User: The target is the M10A/M12B (matrixin and adamalysin) peptidase from Nocardioides: MLQPDGVGPVTWDRCREIPYVVNPEGAPAGHLETVAAAAEDLADASGLRFRYDGTTDDRRLEDRAGPFGSTAPVLVAWATPEEVPALAGDVAGVGGAEARPVTPDRLAFVTGMVALDRDAFAAMAARPDGAALQRAVVEHELAHVLGLGHVDDPAQLMYAETTGQRRLAPGDRDGLAVLGSGPCQ
The starting minibinder is: QKYQLEEGEGGYNPKKFDQELFQEYWKKMKTAVENSKNMTLEELRKELEKILDEYNKKVEKRVPDKYYRKVMKSFMKPFMEEWLKEAQ

The two are predicted to dock like this:
């Protein structure tokens, strides 16, 4: 996403932590540790720090940027295709951010969501490499929350499907460095 | 088993967000504000509302995705209100 004048990308506020909450309903074992590890990897690569604000029973995965500055934290939740149609088929996760004007001239990301497919994560947990795969999916979707798009390179974590690449690669890191170089808002 | 990984529709998708249309009208509104020294605030608001209405009509006509029509329309009015607050 580009700024309204076309000069540079929309980013998070570099000087503020990104608050997130986790809804544990339907989540696999170790889910909080998995999300925290993914968030730390992204923070190391981007300089954009996440703040874990506890668990929630909230399941609203859309419209999290409320009116009058009432913005909900980023929500990470395990969901079903009935709840989140984008999870239908072989989709393991969906992640994105919401932008708002923060000055008269600039947008910034202010909140977001990650929805993770319950059945896909349960199937991953049955595999020998399941924990690494679960982390890779969470990290990929949290990278979308930071504003990082897909790349057409299966050697990058931001390829549009799962591969043997389970960690941030140089292309992913270059993109995260750019997204973390935005202004203080 | 390969899994697909999706970018959320509540965020920004450059294939669905008409960036050129958004930038064109953002610049039109900003230019109108910059050229408003001889206008009252009510005259400026009326001019910006005219530009906003034209933008919203083009979004409805040119942007096929329902969520992105809503998203693109939701961005302009807050900018207009910030500019009107800063205008004297």
Where do they meet?

Reply: The binder's N-terminal loop lies in a cleft between target strand G93 to A97 and histidines H140, H144 and H150. Binder helices 1 and 3 cover a patch around target P4, P101, P104 and L107. Nothing here is measured in an assay; structures and binding effects are all predictions.

User: Taking the start as the working design, what do E7->D, G10->S and G11->Q do?

Reply: In the loop, E7 rests against target H144, and both glycines graze A97. This mutant is predicted to be neutral. The pose shifts: D7 keeps H144, S10 meets M1 and Q11 forms a backbone hydrogen bond with A97, but binder F22 leaves P4 and L107. Gains and losses may cancel.

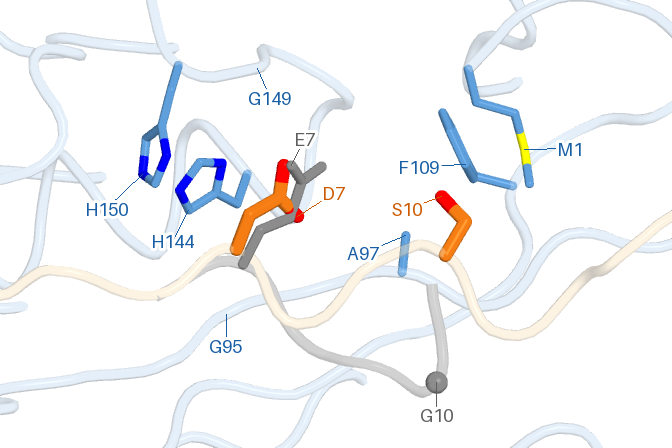
E7->D and G10->S near target M1, A97 and H144, with old side chains gray, new ones orange and target residues blue. These views use one predicted model apiece and draw its polar contacts as dashes; the text follows the consensus of the predictions, so the two can differ.

User: And F17->Y, K70->H and F79->L?

Reply: Loop residue F17 touches target M1; on helix 3, K70 pairs with D63 and F79 covers the proline-rich patch. The mutant scores level with the working design. Y17 only grazes P101, H70 meets target P67, and L79 touches T103 and P104, suggesting that a smaller hydrophobic residue suffices at 79.

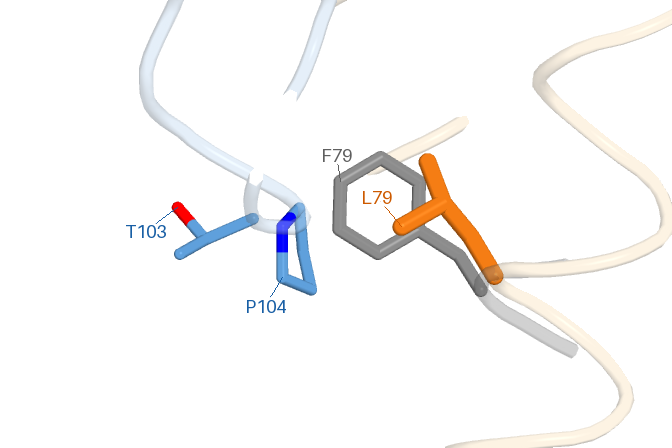
F79->L by target T103 and P104, with the old binder overlaid on the new pose.

User: What about Q4->A alone?

Reply: Q4, in the loop, hydrogen-bonds to target E161 and, through its backbone, to D90 and A92. The swap is predicted to be neutral. Alanine loses E161 but keeps the backbone bonds, which probably matter more.

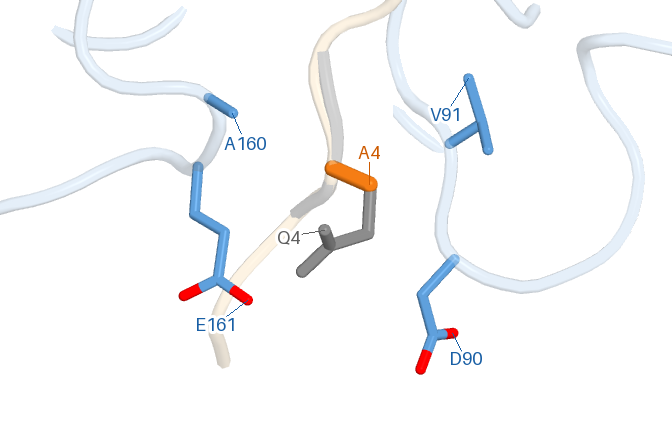
Q4->A beside target D90, V91 and E161.

User: Y3->I, L5->F and Q23->M?

Reply: In the loop, Y3 lies against target A92, A120, M124 and T162, and L5 against V137, H140, E161 and T162. Q23, on helix 1, skims the target's N-terminus. Together the swaps come out neutral. I3 retains only T162, F5 occupies leucine's pocket, and M23 meets target P4 and G6. That pocket seems to accept another hydrophobic residue.

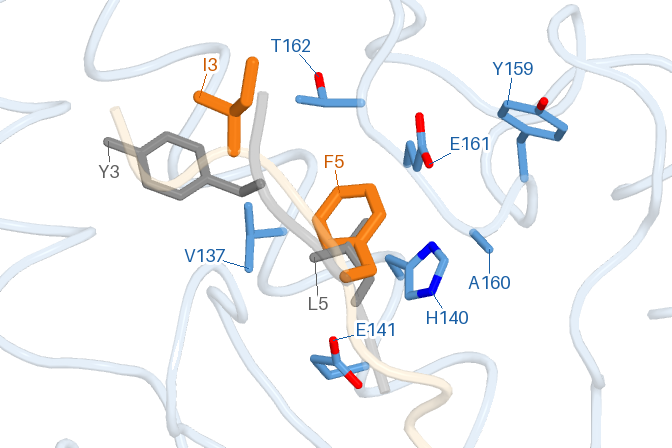
L5->F and Y3->I among target V137, H140 and T162.

User: How about L5->N, G10->M and F79->E?

Reply: L5 sits by target V137 and H140, G10 grazes A97 and E98, and F79 covers the prolines. This mutant scores below the working design and has no reliable pose. Polar groups at two hydrophobic contacts are a plausible cause, though no swap is isolated.

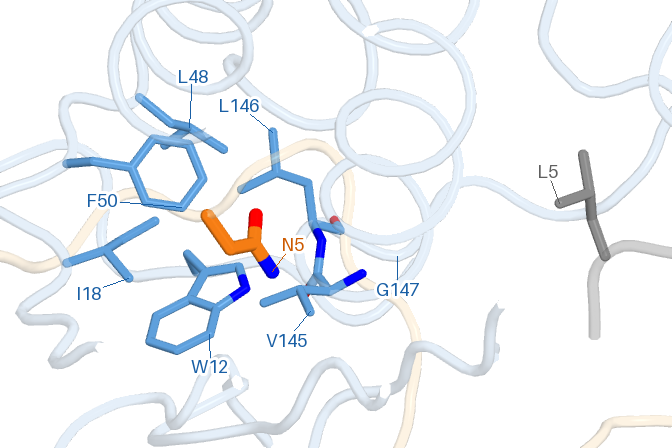
L5->N overlaid on the earlier design's pose, with target W12, I18 and L146.

User: L5->F, E7->R and F79->D?

Reply: These replace contacts with target H140, H144 and the proline patch, respectively. The combination is predicted to be deleterious, and its placement is uncertain. Since F5 appears in a neutral mutant, suspicion falls on arginine beside the histidines or aspartate on the nonpolar patch.

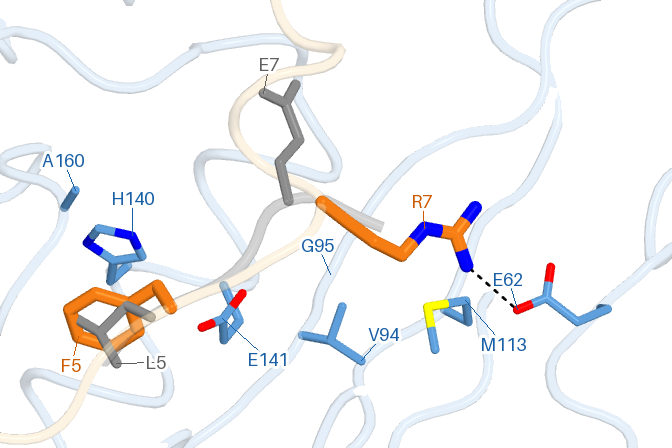
L5->F and E7->R near target V94, H140 and E141.

User: What happens with Y3->I, E6->R and Q23->Y?

Reply: Y3 reaches target M124, Q23 skims P4, and loop residue E6 lies on V91 and V94, bonding its backbone to G93 and G95. The mutant scores below the working design, with no dependable pose. I3 is tolerated elsewhere, so the charge reversal at 6 or the ring at 23 may be responsible.

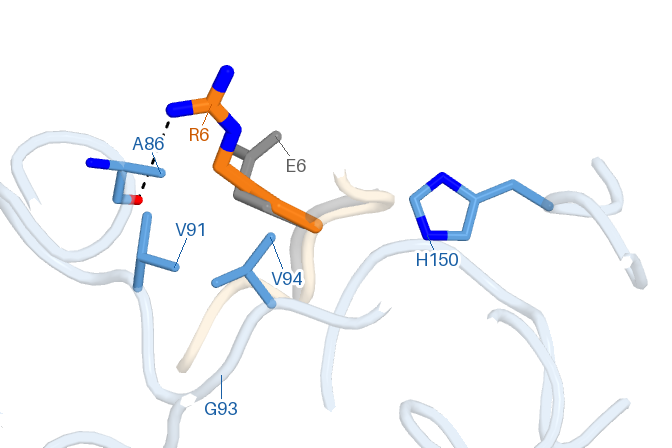
E6->R near target V91, V94 and H150.

User: And Y3->V, Q4->M and Q23->S?

Reply: Y3 and Q4 hold target T162 and D90, while Q23 makes only glancing contact. The prediction is neutral. The pose is unresolved, however, so contacts cannot explain this tolerance.

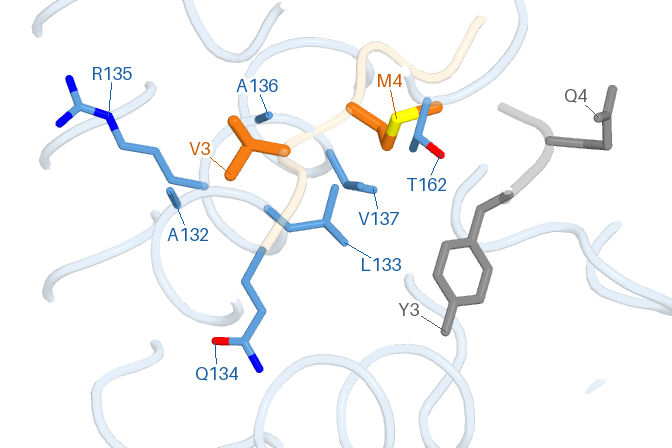
Y3->V and Q4->M overlaid on the earlier design's pose, with target L133, V137 and T162.

User: Y12->W by itself?

Reply: Loop residue Y12 leans on target M1. The swap scores about even with the working design, which is still the start. With the binder's placement uncertain, tryptophan's contacts are unknown.

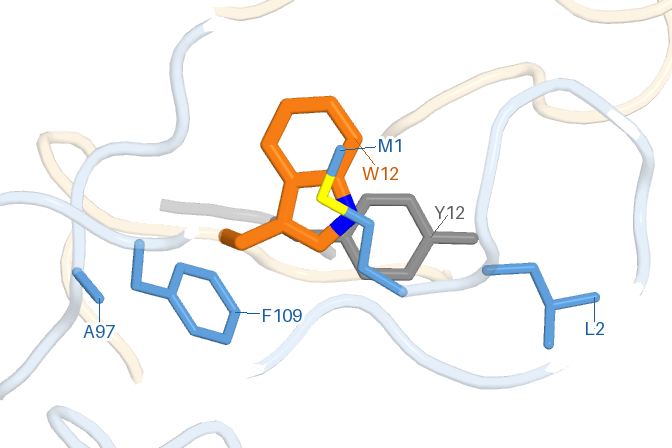
Y12->W near target M1, L2 and F109.

User: What does E9->P do?

Reply: E9, in the loop, has no lasting contact with the target. The swap is predicted to be strongly beneficial, and this mutant becomes the working design. P9 makes a backbone hydrogen bond with A97, and binder Y67 and K70 reach target E62. Neutral mutants also gain a bond to A97, so the likelier reason is that proline stiffens a glycine-rich loop in a suitable shape.

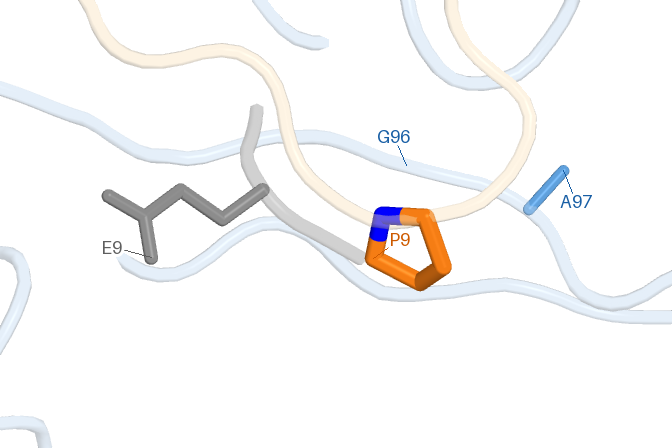
E9->P beside target G96 and A97, with the old binder overlaid on the new pose.

User: From there, F75->L, P78->G and F79->I?

Reply: On helix 3, F75 touches target M1, E98 and A99; P78 touches R100 and P101; and F79 touches P4, P101, P104 and L107. The mutant scores above the working design and replaces it. L75 settles on A99 and L107, G78 hardly reaches P101, and I79 keeps P101, P104 and L107. Smaller side chains may seat the helix better, though this mutant cannot apportion the credit.

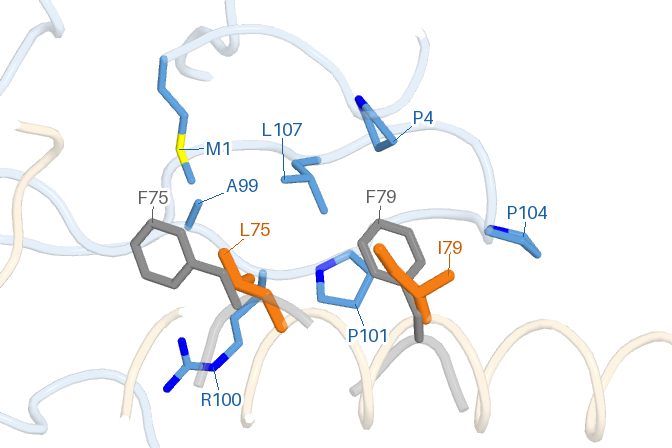
F79->I and F75->L against target A99, P101, P104 and L107.

User: G10->Q, Q23->L and G78->F?

Reply: All three only brush the target: G10 at A97 and E98, Q23 around P4, and G78 at P101. This mutant scores far below the working design. Q10 now presses on A97 and E98, L23 on D5, and F78 on R100 and P101, while binder F22 loses L107 and E82 loses T103. The added bulk may displace better contacts.

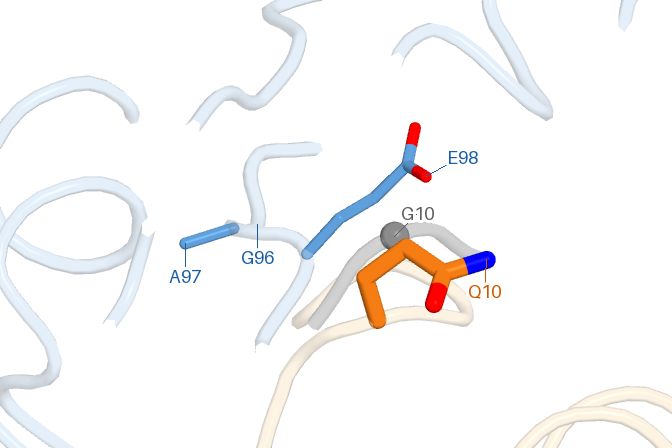
G10->Q beside target G96, A97 and E98.

User: What about L75->F alone?

Reply: L75 rests on target A99 and L107. Restoring phenylalanine is predicted to be strongly deleterious. The ring keeps both and adds M1, but binder I79 loses L107. It may crowd its neighbour, although the contact change is small for so large an effect.

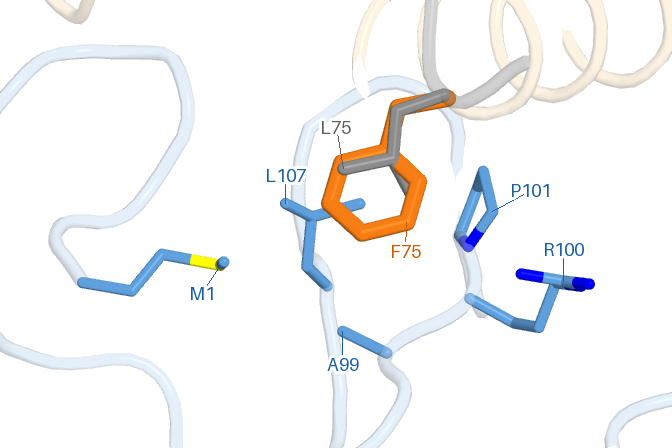
L75->F among target M1, A99 and L107.

User: And Q4->G, Y12->T and E82->L?

Reply: Q4 contacts target D90, V91, A92 and E161, Y12 touches M1, and E82, on helix 3, lies over P101, T103 and P104. The set is predicted to be beneficial and becomes the working design. G4 keeps the backbone bonds, T12 nearly lets go of M1, and L82 has glutamate's partners. Leucine plausibly suits those prolines better than a charge does, but the swaps are not separated.

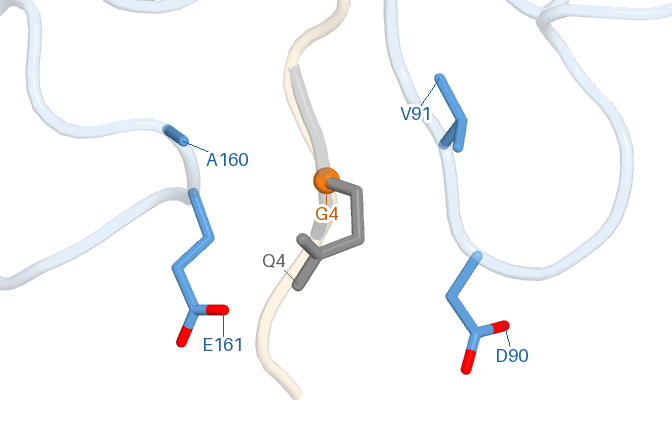
Q4->G beside target D90, V91 and E161.

User: How do K2->Y, Y3->L and L5->T fare?

Reply: In the loop, K2 forms a salt bridge with target E161, Y3 reaches A120 and M124, and L5 fills the pocket at V137 and H140. The mutant scores below the working design. Y2 trades the salt bridge for a backbone bond to A92, L3 moves toward V137, and T5 scarcely contacts anything. An underfilled pocket is one likely cause.

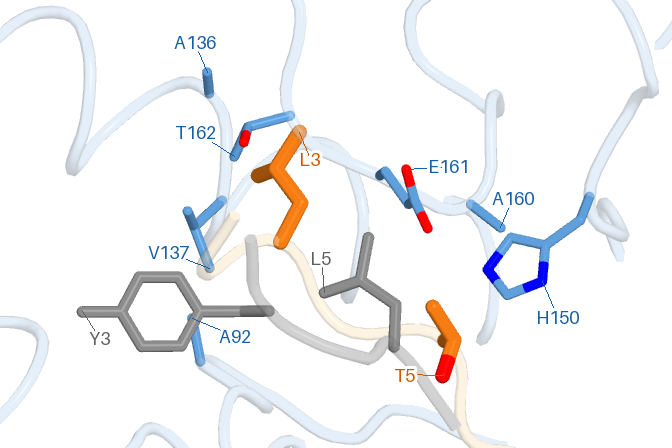
Y3->L and L5->T near target V137, H150 and T162, with the old binder overlaid on the new pose.

User: Which design ranks highest overall?

Reply: The one carrying Q4->G, E9->P, Y12->T, F75->L, P78->G, F79->I and E82->L. It scores far above the start, with a confidently predicted interface.
Its sequence is: QKYGLEEGPGGTNPKKFDQELFQEYWKKMKTAVENSKNMTLEELRKELEKILDEYNKKVEKRVPDKYYRKVMKSLMKGIMELWLKEAQ

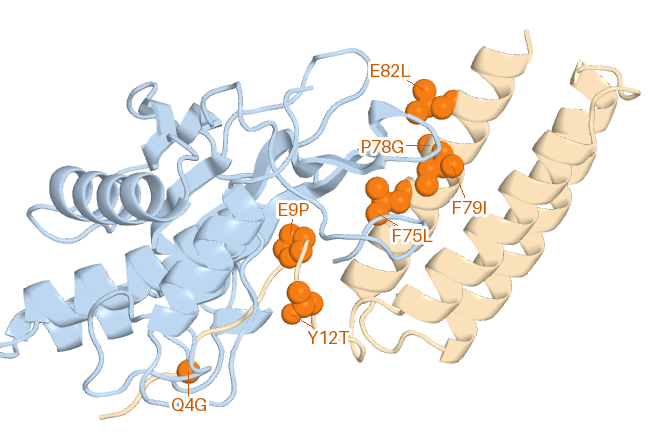
The final complex, with the target pale blue, the binder pale orange and side chains that differ from the start as orange spheres.

User: What does this target want from a binder?

Reply: In the cleft, the predictions favor a loop held by backbone hydrogen bonds from binder positions 3 to 6, 8 and 10. They favor proline at 9 and a sizeable hydrophobic residue at 5, against target V137 and H140. Binder Y3 and E6 add packing, while position 4 needs no side chain.

On the proline-rich patch, they favor aliphatic residues, most clearly binder L75, together with I79 and L82, while F22 and W26 cover target P4. Phenylalanine at 75 is best avoided in that setting. On weaker evidence from combined swaps, so are small polar residues at 5, arginine at 6 or 7, acids at 79, and added bulk at 10 and 78.